Researcher: The target is the protein-export chaperone SecB from Pseudomonas, with the sequence MKAAKFTLENLFFPEISVKANQGFSTESKELPTEPEVAIHVHRNGSDTFHVGLRLVVSAEFDSDKYGIEVLGIGTFSTDESLSDEQKVSLIARSGPNIVYSGIRDMIATVTGRGPWSEYYLQPKIIGPEDFSSTEIEEEDE

The starting minibinder is RRLVVERDEPSSFLLRQLFRALVYLFRELEEDALGVLRRVPGKEHHWELEVAGQVHEYWIFALSGETIEEDEITMTFRRQ

Computed backbone of the complex, before any changes:
Amino acid sequence: MKAAKFTLENLFFPEISVKANQGFSTESKELPTEPEVAIHVHRNGSDTFHVGLRLVVSAEFDSDKYGIEVLGIGTFSTDESLSDEQKVSLIARSGPNIVYSGIRDMIATVTGRGPWSEYYLQPKIIGPEDFSSTEIEEEDE
Amino acid sequence: RRLVVERDEPSSFLLRQLFRALVYLFRELEEDALGVLRRVPGKEHHWELEVAGQVHEYWIFALSGETIEEDEITMTFRRQ
């Protein structure tokens, strides 16, 4: 079992916005609106990365409990022994899911005080396929 | 004074969210500046942002699979 070759240095949420949907109905036959998610990975120096994830749920239908907008930012450092490509791949593969999990917790916490009960952000595999198909080859050493 | 990142044209969801994040990432910027975001040739998600004479590396993507159609995007960084 290998230790992770990166560290989460900070995770913060510059924007958290939740608004209850006044039109919400438990009898709706519409499917809830899927969240929209945008991710950016910023390399800040040789070993430091910022991973930002912005999540938006537009409350378009009476099946939607809340309108939600969240920005989460994780700061990561990578082991300096990794190549540049390995560092980028590792953060792009792992960072978004770490931030997404933090956002899930924040949303559940805030909506748990709302009139329509908790909104639970569902599990997702996050990352473009070319990042997901790129493997960090630790076996060469 | 508040930093604003914008361009004249309507922007896709992905680009709008990037601009909002750039406000936090460049909060130390003291002067108005032009930014140029250029896709790295042959890469779908890898970009370079030039602002105030420095180049920053970004990888930008959406859960939906949406991509930015342009290969180059110009924006302004402005204190309000």
């Amino acid at each position: 079992m290998k230790a992770a070759k990166f560290t989460l240095e900070n995770l913060f949420f510059p924007e958290i916005s939740v608004k209850a949907n006044q039109g919400f109905s438990t009898e709706s036959k519409e499917l809830p609106t899927e969240p929209e998610v945008a991710i950016h990975v910023h390399r800040n120096g040789s070993d430091t990365f910022h991973v930002g994830l912005r999540l938006v749920v537009s409350a378009e239908f009476d099946s939607d409990k809340y309108g939600i907008e969240v920005l989460g930012i994780g700061t990561f450092s990578t082991d300096e022994s990794l190549s540049d490509e390995q560092k980028v791949s590792l953060i792009a593969r792992s960072g978004p899911n770490i931030v997404y999990s933090g956002i899930r917790d924040m949303i559940a916490t805030v909506t748990g005080r709302g009139p329509w009960s908790e909104y639970y952000l569902q599990p997702k595999i996050i990352g473009p396929e070319d990042f997901s198909s790129t493997e960090i080859e630790e076996e060469d050493e | 004074r508040r930093l604003v990142v914008e361009r004249d044209e309507p922007s896709s969801f992905l680009l709008r969210q990037l601009f909002r994040a750039l406000v936090y990432l460049f909060r130390e910027l003291e002067e108005d500046a032009l930014g140029v975001l250029r896709r790295v040739p042959g890469k779908e998600h890898h970009w370079e942002l030039e602002v105030a004479g420095q180049v920053h590396e970004y990888w930008i993507f959406a859960l939906s699979g949406e991509t930015i159609e342009e290969d180059e995007i110009t924006m302004t960084f402005r204190r309000q």

Modeller: Nothing here is measured in a lab; the structures and the effects of mutations are all computed.

Researcher: What happens with F13I/R20L/E57K in the binder?

Modeller: That is expected to hurt badly. In the first helix, Phe13 rests on target Glu36, Val37, Ala38 and Val56, a patch the smaller Ile13 hardly reaches. Leu20 meets target Leu71 but loses arginine's salt bridge to Glu15. Lys57, in the fourth strand, keeps the backbone bond to target Arg43 and pairs with Glu139. The pose also shifts, and no single mutation can be blamed.

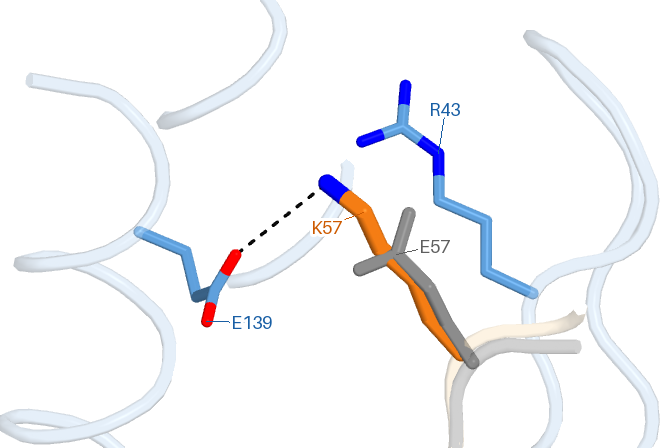
E57K beside target Arg43 and Glu139, with the old side chain gray, the new one orange and target residues blue. Dashes in these pictures mark polar contacts in a single prediction; some don't hold up in repeat predictions, and the text doesn't count them.

Researcher: How does E57S/F61R/L63I compare with the start?

Modeller: It too is expected to hurt a great deal. All three positions keep their backbone hydrogen bonds to SecB's strand, so the side chains are the likelier cause. Phe61 lies against target Ile39, Gly127, Pro128 and Phe131, whereas Arg61 keeps only Phe131 among these and turns to Asp130. Ile63, in the following loop, trades target Lys124 for Ile39 and Ile126.

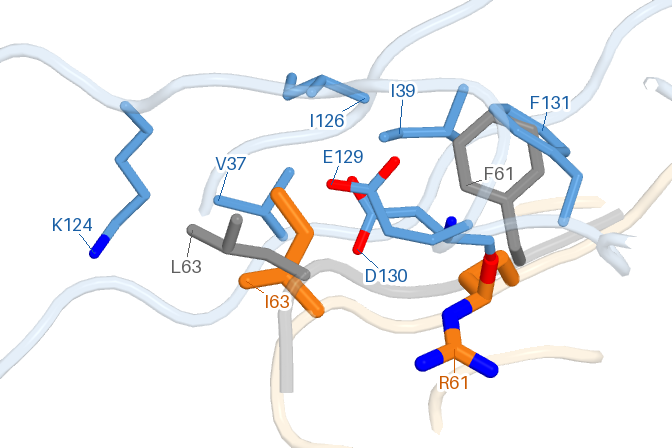
F61R and L63I among target Val37, Ile39, Lys124, Ile126, Asp130 and Phe131.

Researcher: What about F13Y alone?

Modeller: This mutation is expected to hurt. Tyr13 still touches target Glu36 and Ala38 but leaves Val37 and Val56, suggesting that a hydroxyl sits poorly on this largely nonpolar patch. Farther off, binder Phe61 loses target Gly127 and Pro128.

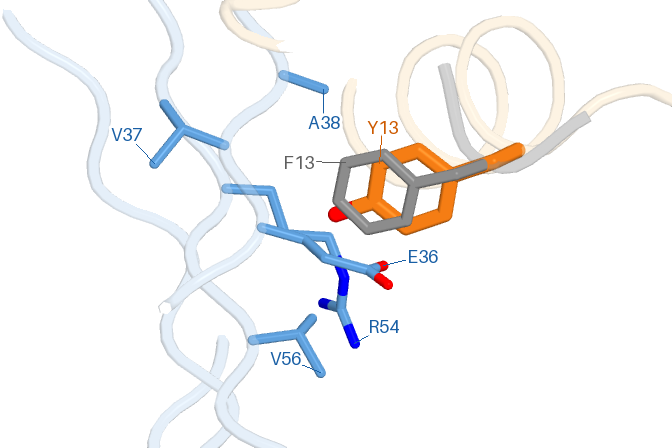
F13Y with target Glu36, Val37, Ala38, Arg54 and Val56.

Researcher: And L14W/Y24I/I60Y?

Modeller: The mutant is expected to hurt severely. Trp14 spreads from target Ala38 onto Glu36 and Val37, and Tyr60 reaches Ala38 and His40. However, the binder's Phe13 and Gln17 lose Ala38, perhaps crowded out by the new rings. Along the helix, Ile24 keeps target Pro14 but loses Leu71. Their separate effects are unknown.

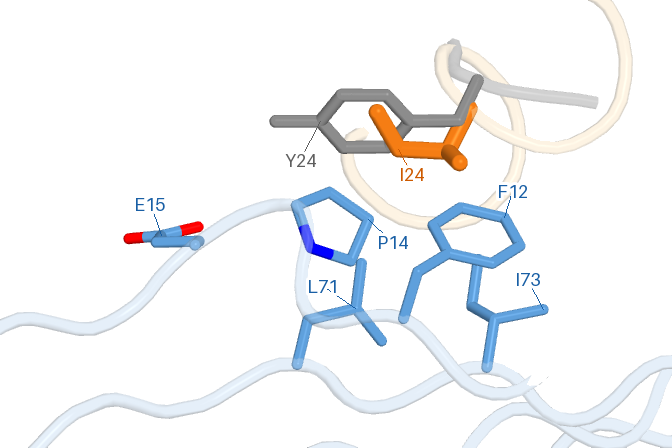
Y24I near target Phe12, Pro14, Glu15, Leu71 and Ile73.

Researcher: What does Y58F do?

Modeller: It is expected to help, and this mutant becomes the current lead. In the fourth strand, Tyr58 touches target His42, while Phe58 lies against both His40 and His42. Without its hydroxyl, the ring may settle more easily across the histidines. The helix adjusts as well: binder Leu18 and Ala21 leave His40, and Tyr24 exchanges target Leu71 for Phe12.

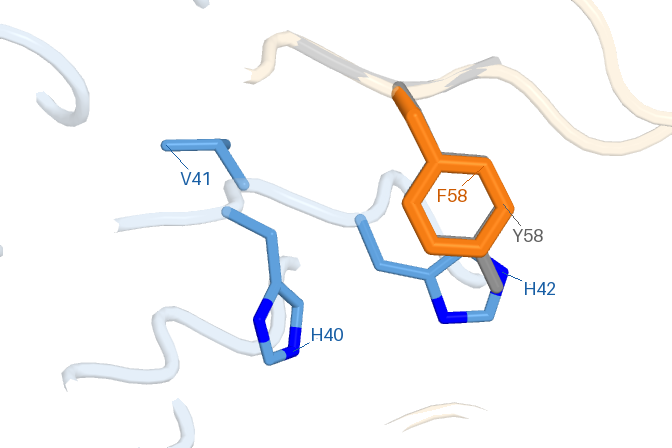
Y58F alongside target His40, Val41 and His42.

Researcher: Suppose A62K is added to that.

Modeller: Expect it to hurt substantially. Ala62, in the same strand, only grazes target Val37 and Ala38, while Lys62 forms a salt bridge with Glu36. Meanwhile binder Tyr24 loses target Phe12 and Ile73. The long side chain may disturb how the helix sits, though the contacts don't establish that.

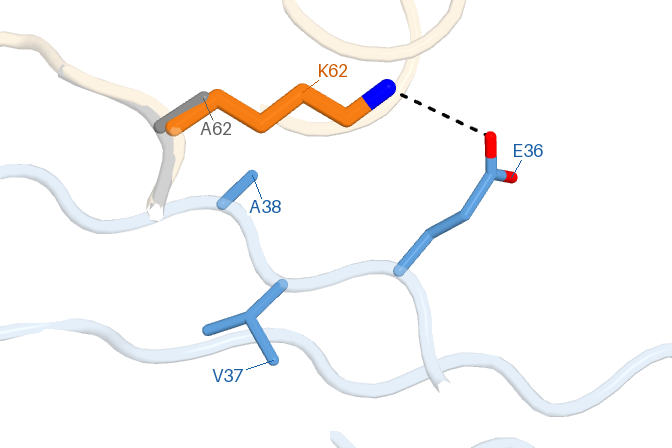
A62K next to target Glu36, Val37 and Ala38.

Researcher: How does L14R/G42S/E44K fare?

Modeller: It is expected to hurt considerably. Arg14 all but loses the contact leucine makes with target Ala38. In a binder loop, Ser42 merely brushes target Ile136, and Lys44 lacks the backbone hydrogen bond that Glu44 makes to target Glu135. The extra positive charge finds no salt bridge, despite SecB's acidic tail.

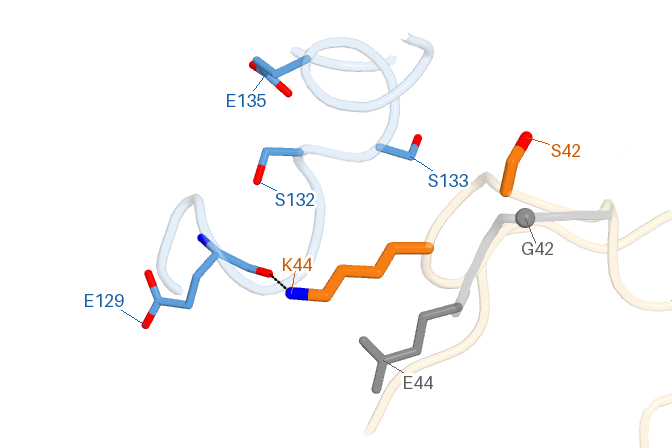
E44K and G42S near target Glu129, Ser132, Ser133 and Glu135.

Researcher: What is the prediction for L63F?

Modeller: That it will hurt. Phe63 keeps leucine's backbone bond to target Val37 and its contacts with Val37 and Lys124, and adds Ile39, Tyr100 and Ile126. The contacts don't explain the setback, but they show that touching more of the target need not improve a design.

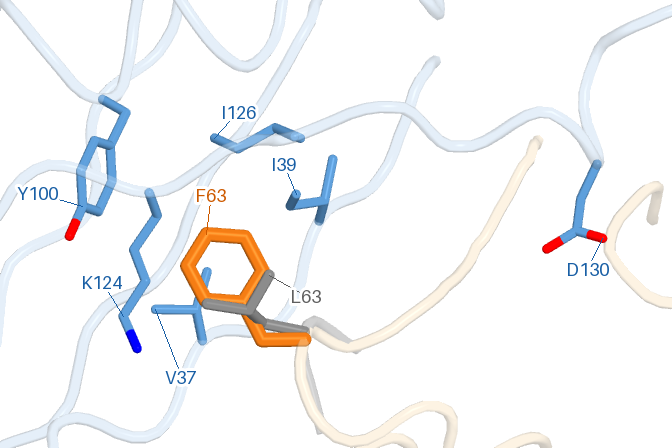
L63F among target Val37, Ile39, Tyr100, Lys124, Ile126 and Asp130.

Researcher: And L14G?

Modeller: This is also expected to hurt. Glycine leaves almost nothing against target Ala38, and binder Gln17 moves its hydrogen bond from target Arg54 to His40. Lost nonpolar contact and glycine's tendency to loosen a helix could both contribute.

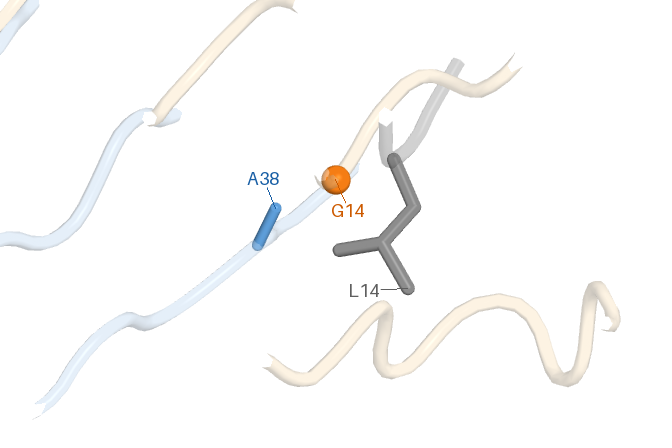
L14G opposite target Ala38.

Researcher: What comes of F13K/R20W/K43R?

Modeller: Together they are expected to hurt. Lys13 replaces the ring's broad contact with a salt bridge to target Glu36. Trp20 still leans on target Arg54 but cannot form arginine's salt bridges to Glu15 and Glu69, which plausibly outweigh the repulsion from Arg54. At loop position 43, arginine loses lysine's contact with target Glu135.

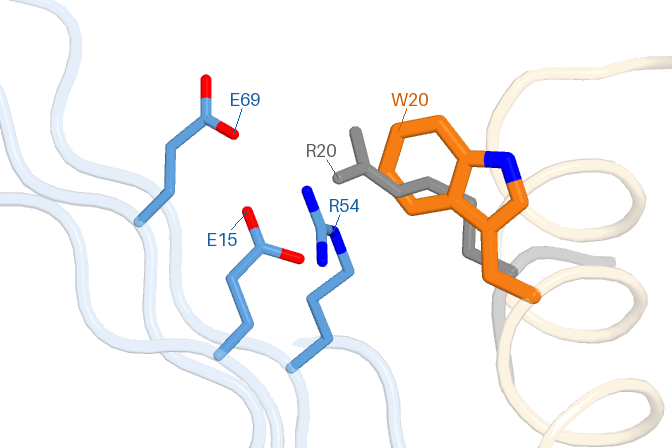
R20W with target Glu15, Arg54 and Glu69.

Researcher: Does I60E change anything?

Modeller: Yes, it is expected to hurt sharply. Ile60 only skims target Ile39, and Glu60 only skims Ile39 and His40, so direct contacts explain little. Isoleucine favors strands and may support the binder's own fold here, which glutamate would do less well.

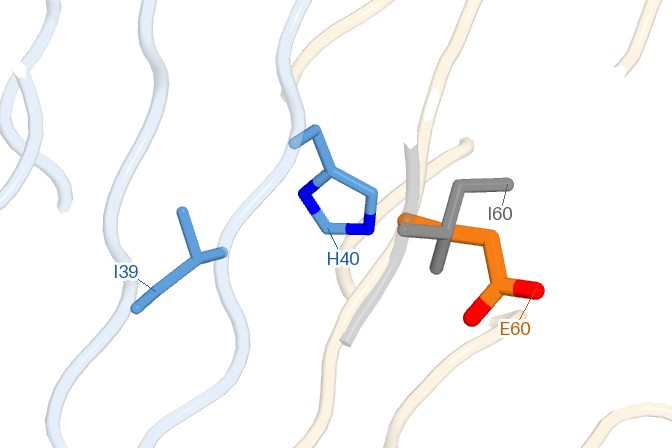
I60E beside target Ile39 and His40.

Researcher: What about R1G/K43E/E48D?

Modeller: The mutant is expected to hurt heavily, and it cannot be placed on SecB with any confidence. In the current lead, Arg1 at the binder's tip and Glu48 in its third strand have no lasting target contact, while Lys43 touches target Glu135. With no reliable structure, the cause stays open.

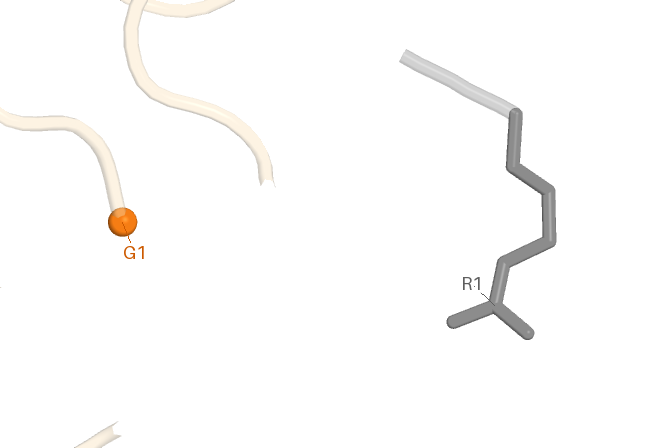
R1G overlaid on the current lead's pose, with no target residue near enough to draw.

Researcher: How does F61E do?

Modeller: It is expected to hurt greatly. The backbone bond to target Ile39 survives, but the ring's contacts with Ile39 and Phe131 vanish. A carboxylate probably suits those nonpolar residues poorly, especially with target Asp130 nearby.

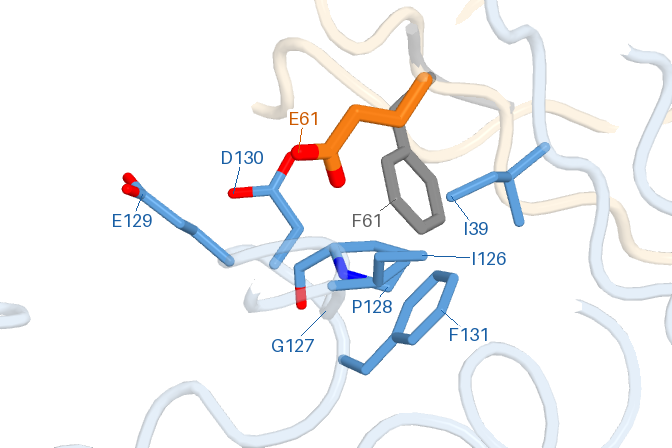
F61E with target Ile39 and the stretch from Ile126 to Phe131.

Researcher: And F61R on its own?

Modeller: Arginine is expected to hurt too, though less than glutamate. It keeps the backbone bond, touches target Phe131, and makes a salt bridge and a hydrogen bond with Asp130. Its side chain no longer covers target Ile39, and the polar gains apparently fail to compensate.

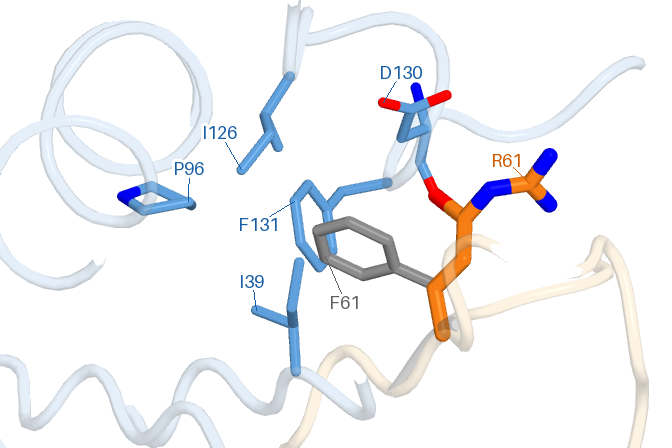
F61R near target Ile39, Pro96, Ile126, Asp130 and Phe131.

Researcher: What of F61L?

Modeller: That is expected to hurt as well. Leu61 retains the backbone bond and the contacts with target Ile39 and Phe131, and adds Asp130. Being nonpolar thus seems insufficient, and the three substitutions suggest that the site prefers a broad, flat ring.

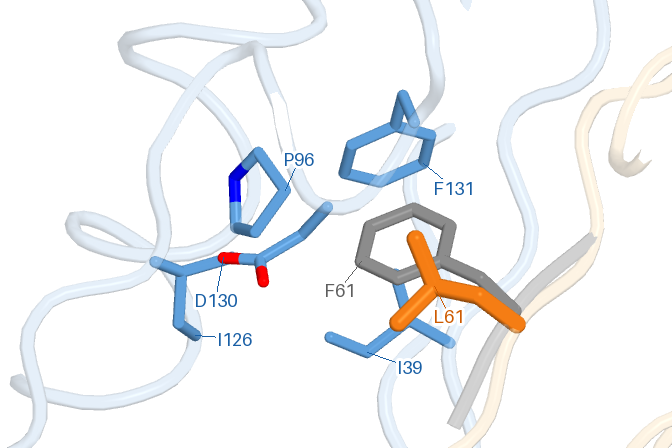
L61 in the F61L mutant, among target Ile39, Pro96, Ile126, Asp130 and Phe131.

Researcher: What does E57P do?

Modeller: It is expected to make little difference, so the current lead stands. Pro57 keeps the backbone bond to target Arg43 and also rests against that residue. Proline has no amide hydrogen, so the bond presumably uses its carbonyl, and the glutamate side chain appears dispensable.

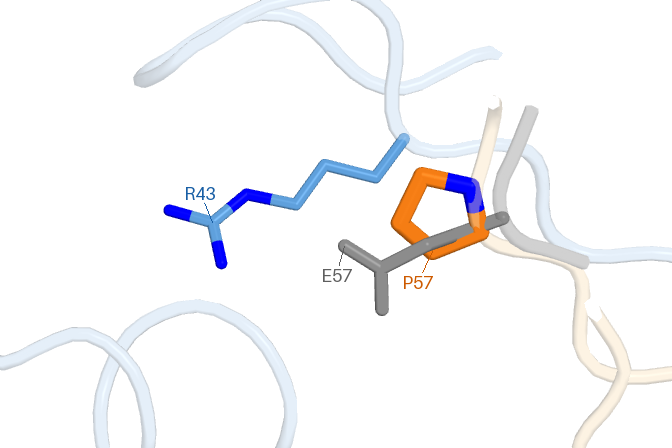
E57P next to target Arg43.

Researcher: And F13W/K43E/I73V?

Modeller: This combination is expected to help, and all three mutations pass into the current lead. Trp13 covers the same target residues as phenylalanine, Glu36, Val37, Ala38 and Val56, perhaps more fully. Glu43 drops the contact with target Glu135, and binder position 73, in the fifth strand, has no steady target contact before or after. Tryptophan is a tempting explanation, but no mutant isolates it.

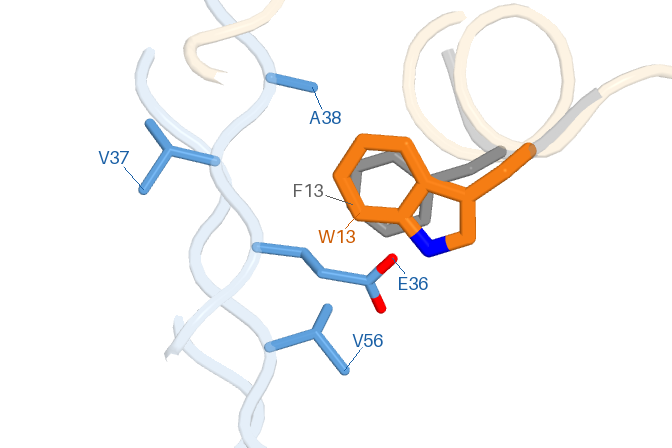
F13W against target Glu36, Val37, Ala38 and Val56.

Researcher: What happens with L34R/E50T/E66N?

Modeller: The expected effect is about neutral, and the mutations are not kept. Binder positions 34 and 50, in the second and third strands, make no consistent contact with SecB either way, and loop residue Asn66 only just reaches target Glu36. Binder Leu63 swaps target Lys124 for Ile39 and Asp130, with no evident benefit.

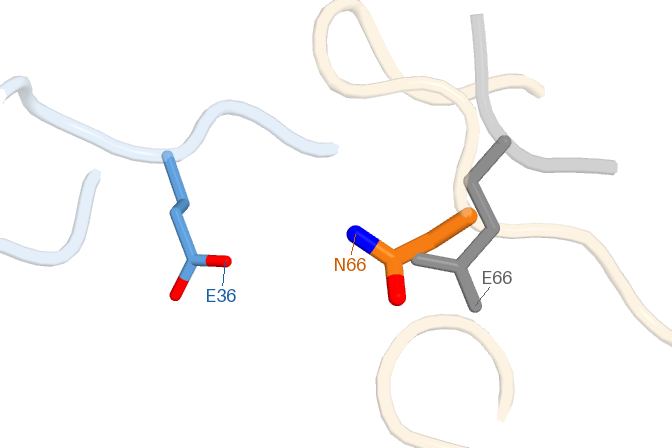
E66N near target Glu36.

Researcher: Which design is best overall?

Modeller: The one carrying F13W/K43E/Y58F/I73V, which has a confidently modelled interface and is predicted to be far better than the start. Its sequence is RRLVVERDEPSSWLLRQLFRALVYLFRELEEDALGVLRRVPGEEHHWELEVAGQVHEFWIFALSGETIEEDEVTMTFRRQ

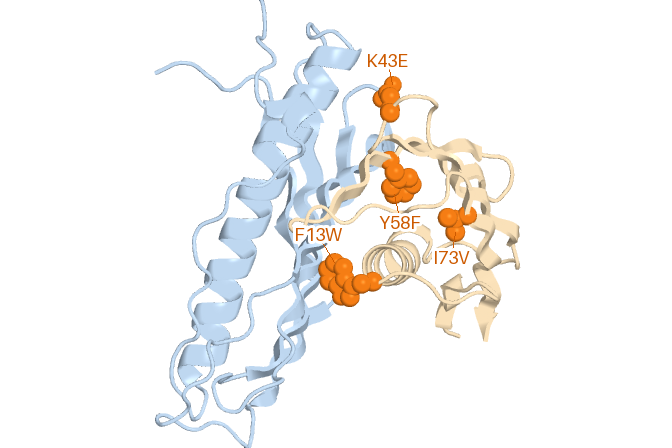
The final complex, with SecB pale blue, the binder pale orange and side chains that differ from the start as orange spheres.

Researcher: What does this target want from a binder?

Modeller: The predictions favor a strand paired with SecB's own, through backbone bonds from binder positions 57, 59, 61 and 63 to target Arg43, Val41, Ile39 and Val37. Along it, they favor phenylalanine at 58 across the target histidines, phenylalanine at 61 over Ile39, and leucine at 63. Binder Trp59 lies on target Val41, Arg43, Val88 and Phe131, though no alternative is tested.

On the helix, they favor tryptophan or phenylalanine at 13 and leucine at 14, over the patch around target Ala38. The best design also keeps Gln17 bonded to target Arg54, Arg20 paired with Glu15 and Glu69, and Tyr24 on Phe12, Pro14 and Ile73, although none is varied alone.

They disfavor tyrosine at 13, glycine at 14, phenylalanine at 63, leucine at 61 and the charged residues tried at 60, 61 and 62. Here, keeping well-fitted nonpolar side chains is predicted to serve better than adding salt bridges.